Engineer: The site on RsfS, the bacterial ribosomal silencing factor, mixes aromatic rings and leucines with charged side chains and a serine-bearing loop. A binder has to cover the greasy parts without leaving polar groups stripped of water and unpaired.

The target sequence is: MQAKQQALLCASYALDKKAFDVRLLDVTGKSSLTDFLLIVSGGSDRQVGAIAESIELGMKKEHDVMPLAVEGKQEGRWVLLDYGDVMVHVFQQAVRQYYDLEGLWTEAPEVPIEEIEGA

The starting minibinder, 87 residues long, is: SEEERQERRLRELKAPYVIIMYVLDRLEEMTDDEEKLERIAELKEKAEEYFAEAEEVKEEDPETFEEVADIVERKLKKLRVEIAKLF

Folding the sequences together gives this model.
Amino acid sequence: MQAKQQALLCASYALDKKAFDVRLLDVTGKSSLTDFLLIVSGGSDRQVGAIAESIELGMKKEHDVMPLAVEGKQEGRWVLLDYGDVMVHVFQQAVRQYYDLEGLWTEAPEVPIEEIEGA
Amino acid sequence: SEEERQERRLRELKAPYVIIMYVLDRLEEMTDDEEKLERIAELKEKAEEYFAEAEEVKEEDPETFEEVADIVERKLKKLRVEIAKLF
């Protein structure tokens, strides 16, 4: 599965649980860790957990893709799902604003919202 | 209670800490560059020291815990920038 398609599927599963402020950044050639950063928000620790679970289960059940690791799921404040070529960050809104992860990648091309919501 | 509030604050610090440690572990696995490996080890030690300081103050000097927790959070936030330079 191509990395961008994998990221768009993850975004679709996040939207199924009403994730908001969804951004997909193309960091190919700007990071050795991954090619795409998917950054989404939930309004509560419970919703953050539900978003992360929707992504994990949807990718496993429909595509037979499992993450290399999932970090932070128990706390429900900032969850990292590492799919290798895609890293997914699920934040509580206030935590996202404080850490400003996307501010580290201001020069990375962003996938337009129309591709994310049209996928 | 105040103890419950402090436990919640410590859990808030734990999220960035575990993610930083995971990212550093991944970077460590992806390089044989001796200079990068030394920098990764240094950053892991800093992250561990920062979080341990918050844990220690919560137990030993709880009156200063909130101030120390804020300082530790700012230090963990700054580590993201140093880690990004290793990409």

Analyst: Every structure and outcome here is computed, so each verdict reflects a predicted interface rather than an experiment. Each mutant is compared with the parent sequence, the best design so far, and replaces it only on a predicted gain.

Engineer: In the binder's first helix, P16 rests against the target's W78 and Y99. What does P16A do?

Analyst: The modelled interaction gets much weaker, and the binder has no reliable placement. The proline ring probably fills a space beside those aromatics that a methyl group cannot.

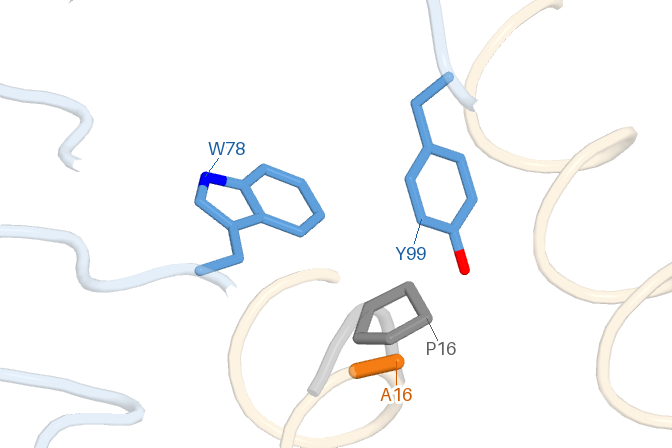
P16A beside target W78 and Y99, with the old side chain gray, the new one orange and target residues blue. Each close-up shows one of several predicted models, with close polar atoms joined by dashes; the text counts only contacts that most of the models share.

Engineer: F87, at the binder's tail, touches target S31, L33 and W105. How does F87L fare?

Analyst: It is a predicted loss. Leucine keeps L33 and W105 but misses S31, perhaps because it covers less surface than the ring. New contacts from binder R11 to target E75 and binder M30 to target S32 do not compensate.

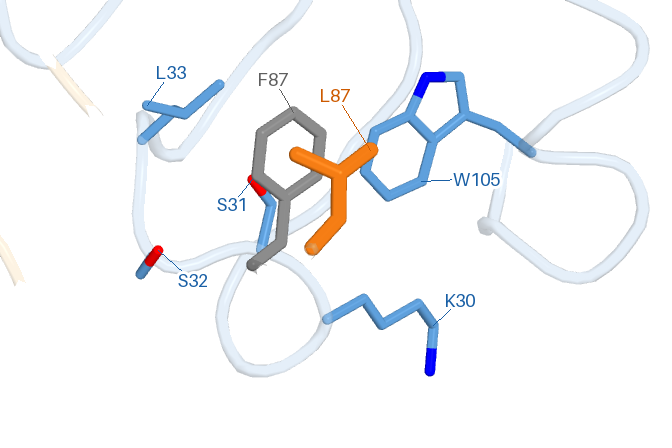
F87L with target S31, S32, L33 and W105.

Engineer: R26 in the binder's first helix forms a salt bridge with target D82 and leans on L33. What about R26I?

Analyst: That mutant is predicted to bind far more weakly, with no dependable pose. Isoleucine could suit a neighbouring leucine, but it cannot pair with a carboxylate, which likely matters more here.

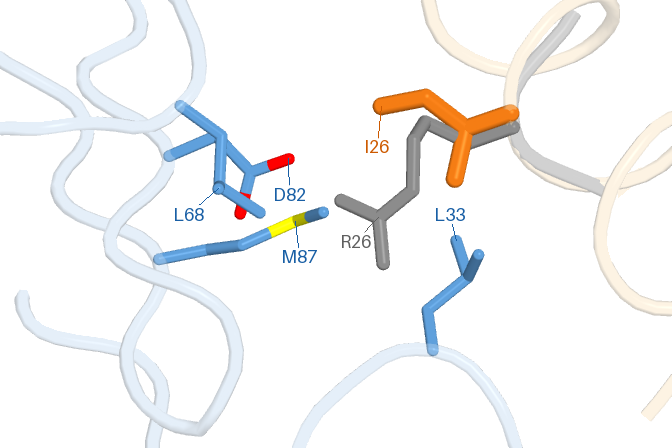
R26I, overlaid on the parent's pose, near target L33, L68, D82 and M87.

Engineer: Binder R80, in the third helix, hydrogen-bonds to the backbone of target Y99 and contacts Y99 and L104. What if it changes along with the tail's phenylalanine, in R80K+F87R?

Analyst: A large predicted loss follows, and the complex becomes uncertain. Lysine may miss the backbone bond, or arginine may sit poorly against target L33 and W105. This mutant cannot separate the two.

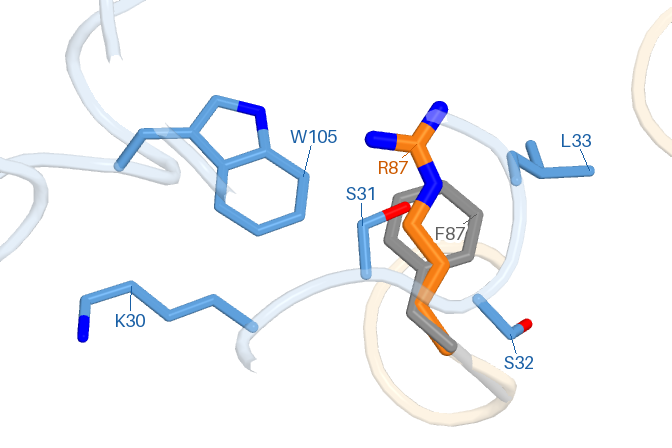
F87R with target S31, S32, L33 and W105.

Engineer: R74, also in the binder's third helix, only grazes target Y98. What happens with R74M?

Analyst: It is predicted to be harmless but brings no advantage, so it is not kept. Methionine brushes Y98 just as lightly, suggesting that this position lies at the margin of the interface.

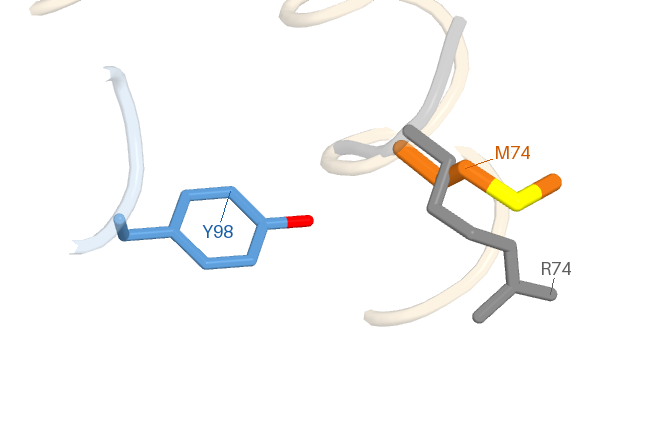
R74M beside target Y98.

Engineer: One turn along, binder K77 lies against target Y98 and Y99 and hydrogen-bonds to the backbone of Y98. And K77Y?

Analyst: The modelled interaction gets weaker. Tyrosine still touches both residues, but the hydrogen bond is gone, which is the likely cost. Elsewhere, binder F87 leaves target S31, while binder M30 reaches S32.

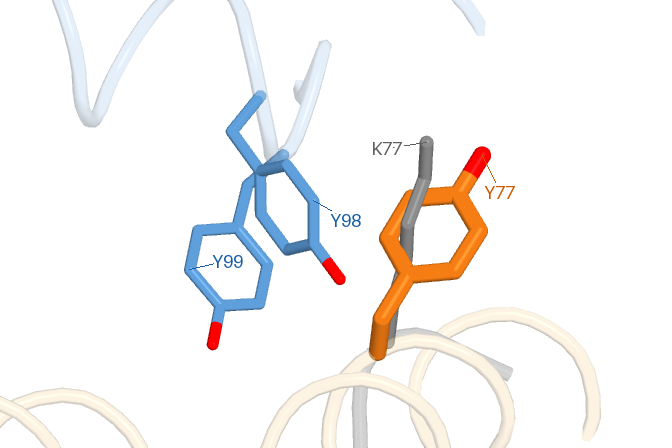
K77Y with target Y98 and Y99.

Engineer: V81, further along that binder helix, has only a glancing contact with target L104. What does V81A give?

Analyst: It is predicted to be very harmful. Alanine makes no consistent contact with the target, although binder M30 picks up target S32. Those small shifts hardly explain so large an effect; valine may also support the binder's own helix packing.

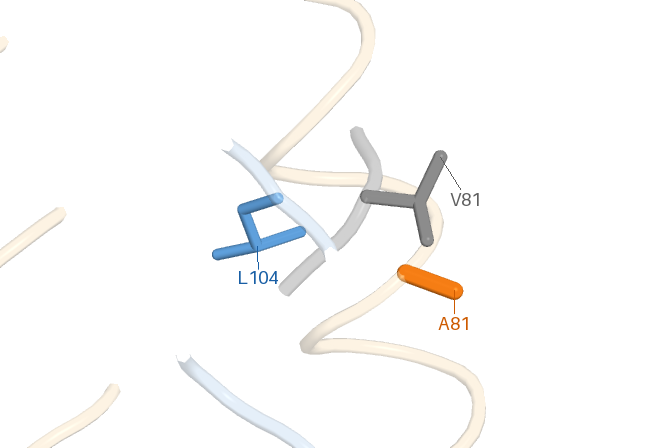
V81A near target L104.

Engineer: L27 in the binder's first helix sits against target L33. How does L27K do?

Analyst: Predicted binding falls sharply, and no trustworthy pose emerges. Two leucines shield each other from water, and putting a charged side chain there probably spoils that fit.

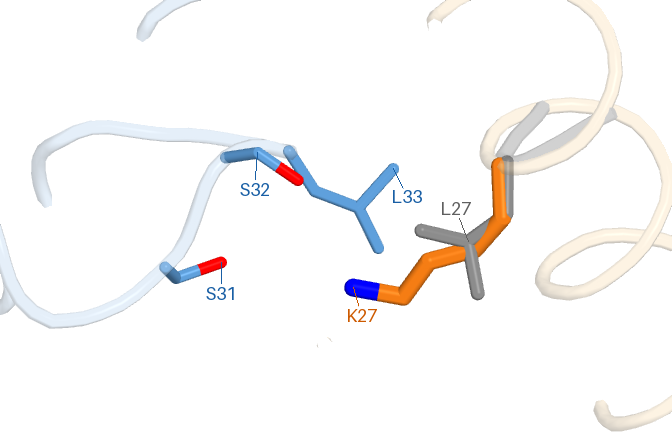
L27K, overlaid on the parent's pose, near target S31, S32 and L33.

Engineer: R8, early in the binder's first helix, has no lasting contact with the target. What comes of R8E?

Analyst: This is a predicted gain, and R8E joins the parent sequence. The glutamate forms a salt bridge with target R77. Binder R11 also ends up near that arginine, but the new attraction seems to outweigh any repulsion between the like charges.

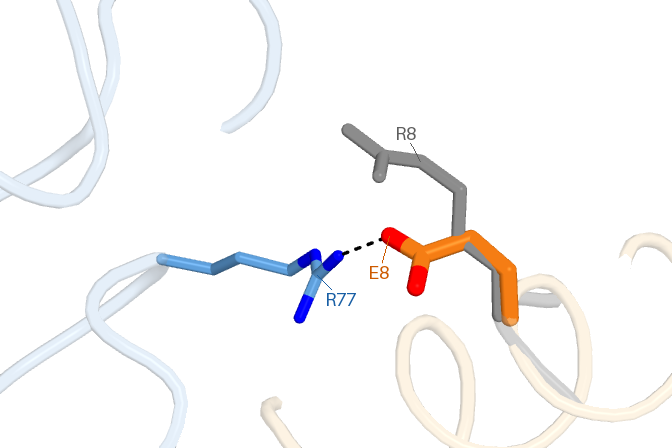
R8E beside target R77.

Engineer: On the same helix, binder A15 skims target R77, while binder Y22 covers target A69, E71, L80 and D82, hydrogen-bonding to D82. What about A15W+Y22S?

Analyst: The modelled interaction gets far weaker, leaving the binder's position unresolved. Serine is probably too short to replace tyrosine's packing and hydrogen bond, and tryptophan may crowd the interface. Either or both could be responsible.

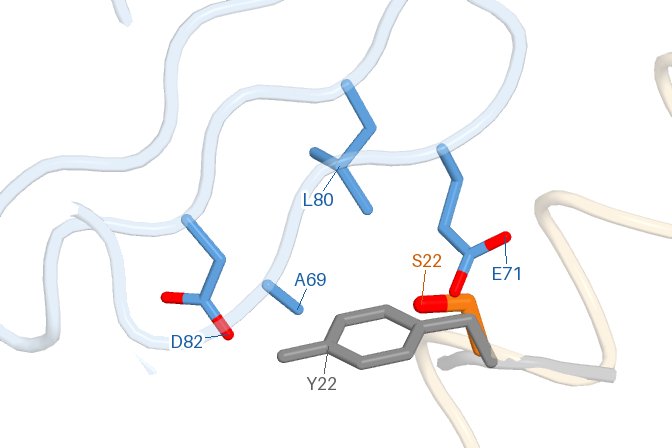
Y22S with target A69, E71, L80 and D82.

Engineer: Between those positions, binder I19 nestles against target E71, W78 and L80. What is the result of I19W?

Analyst: It brings a large predicted loss, without a credible docked arrangement. An indole is likely too bulky to let the helix lie close against the target's strands.

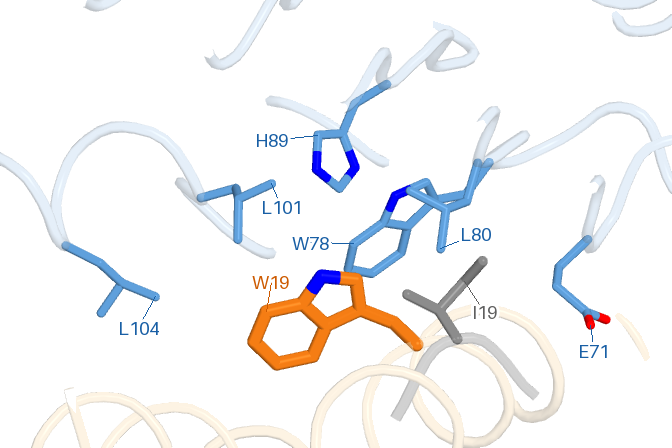
I19W among target E71, W78, L80, H89, L101 and L104.

Engineer: P16A+F87R changes the binder's proline at target W78 and Y99 and its phenylalanine at target S31, L33 and W105. How does that pair fare?

Analyst: It is predicted to bind much more weakly, and its placement is unreliable. P16A alone did comparable damage in the starting design and may suffice here, so this says little about F87R itself.

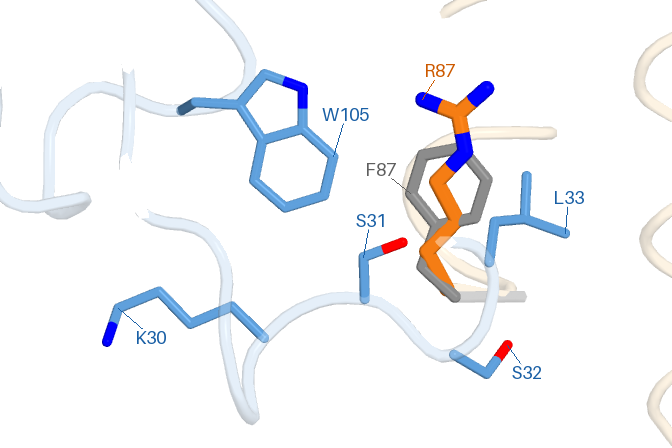
F87R, overlaid on the parent's pose, near target S31, S32, L33 and W105.

Engineer: P16L+R80L replaces that same proline and the binder arginine that touches target L104 and bonds to Y99's backbone. What happens?

Analyst: Together they are predicted to be very harmful, and no clear pose remains. Leucine might fit badly in the proline's place, or the arginine's hydrogen bond might be missed; the pair alone cannot tell us which.

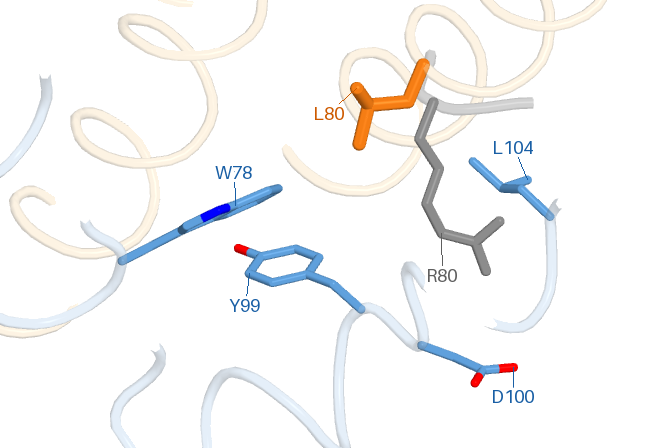
R80L with target W78, Y99, D100 and L104.

Engineer: And P16I, which puts a branched side chain where the binder's proline meets target W78 and Y99?

Analyst: The predicted loss is large, with the docking again in doubt. Both smaller alanine and larger isoleucine fare poorly, so greasiness seems insufficient. Proline's compact ring, or its effect on the helix's shape, is probably what counts.

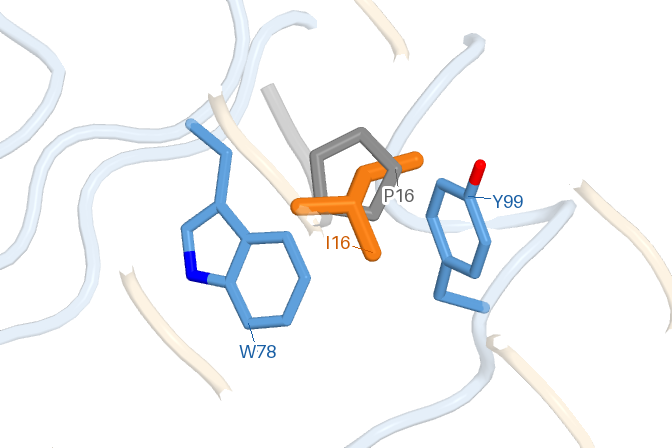
P16I beside target W78 and Y99.

Engineer: What about R80L alone, where the binder's arginine contacts target Y99 and L104 and donates that backbone hydrogen bond?

Analyst: This mutant is predicted to bind more tightly, so the parent sequence now carries R8E+R80L. Leucine settles against target W78 and Y99, and that nonpolar packing plausibly repays the lost bond. Binder V23 gains target L33, and binder V81 closes on L104. Binder F87 gives up its packing on target S31, L33 and W105 and makes a backbone-to-backbone hydrogen bond with S32. The result also points to P16L as the trouble in P16L+R80L.

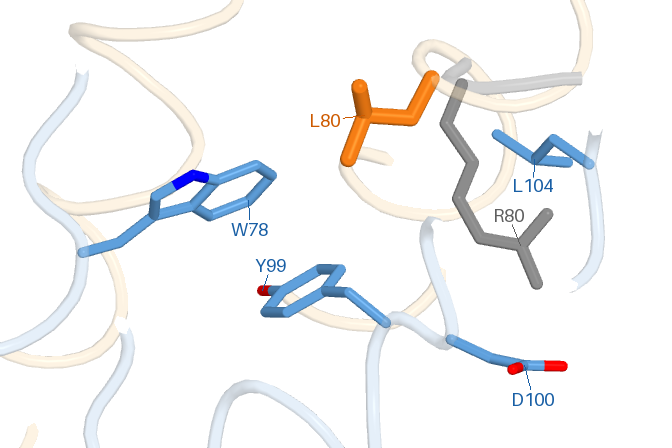
R80L near target W78, Y99, D100 and L104.

Engineer: In this parent sequence, binder I19 touches target E71 and W78. What does I19Q do?

Analyst: The modelled interaction gets weaker. Glutamine stays against W78 and hydrogen-bonds to its backbone, but loses E71. Together with I19W, this suggests that the position suits a medium-sized nonpolar side chain, and that the new bond does not repay taking an amide out of water.

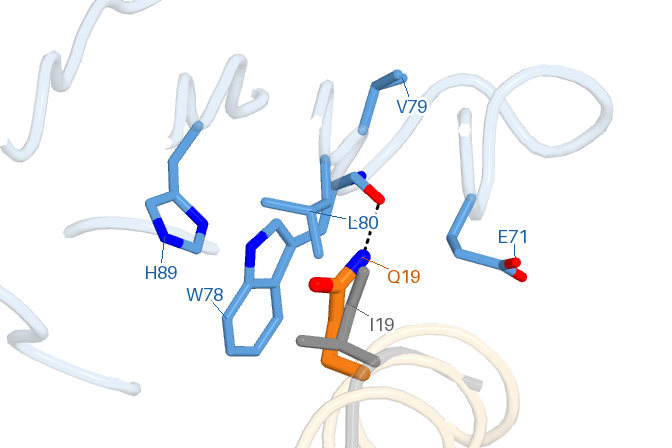
I19Q with target E71, W78, V79, L80 and H89.

Engineer: E73 in the binder's third helix lies on target Y98, and binder F87 now holds target S32 through its backbone. How does E73Q+F87Q fare?

Analyst: The pair is predicted to be helpful, and both changes enter the parent sequence. Q73 still lies on Y98. Q87 keeps the backbone bond to S32, hydrogen-bonds to target S31, and fits against S31, L33 and W105, while binder V23 and M30 lose target L33. Glutamine seems suited to this partly polar loop, but removing the charge at binder position 73 may also contribute, and neither change is isolated.

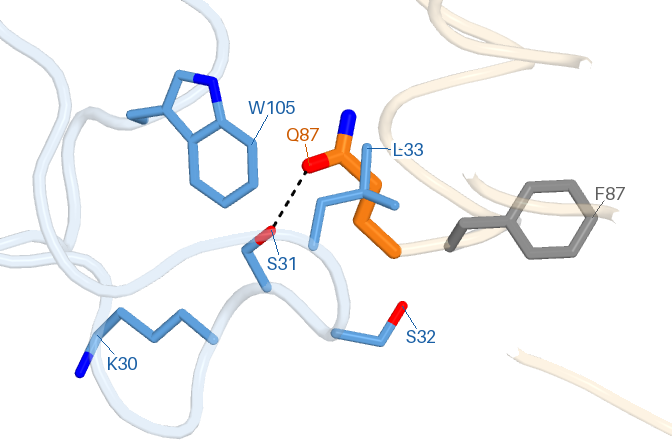
F87Q with target S31, S32, L33 and W105.

Engineer: Which design is best overall?

Analyst: The one carrying R8E+E73Q+R80L+F87Q. Its modelled interaction is far stronger than the starting design's, and its interface is predicted with confidence.

Its sequence is: SEEERQEERLRELKAPYVIIMYVLDRLEEMTDDEEKLERIAELKEKAEEYFAEAEEVKEEDPETFEEVADIVQRKLKKLLVEIAKLQ

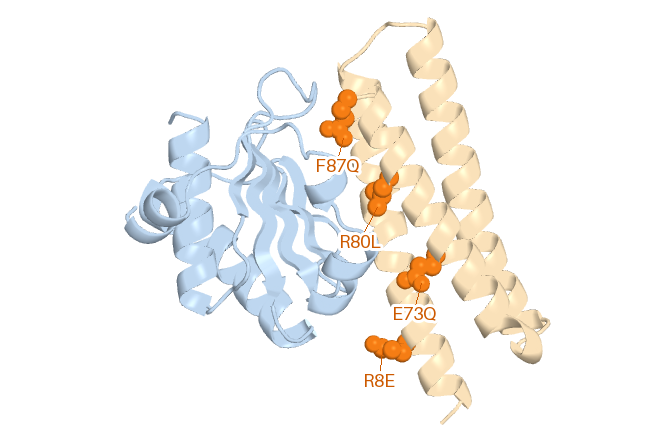
The whole final complex, with the target pale blue, the binder pale orange and side chains that differ from the start as orange spheres.

Engineer: So what does this target want from a binder?

Analyst: The predictions favor closely fitting nonpolar side chains around target W78 and Y99: proline at binder position 16, isoleucine at 19 and leucine at 80. Binder L27 and V81 extend that cover to target L33 and L104.

Around this patch, they favor matched polar partners. Binder Y22 and R26 engage target D82, binder E8 pairs with target R77, and binder K77 bonds to the backbone of target Y98. Binder K14 also pairs with target E75 in the final model, though no mutant tests it. At the tail, glutamine 87 offers both packing and hydrogen bonding, and is favored at least alongside Q73.

They argue against replacing the binder's proline, putting a bulky or polar residue at 19, charging 27, shrinking 81, or trading the polar contacts at 26 and 77 for greasier side chains. A hydrogen bond is not decisive by itself: the modelled interaction improves despite losing one at binder position 80 and weakens despite gaining one at 19.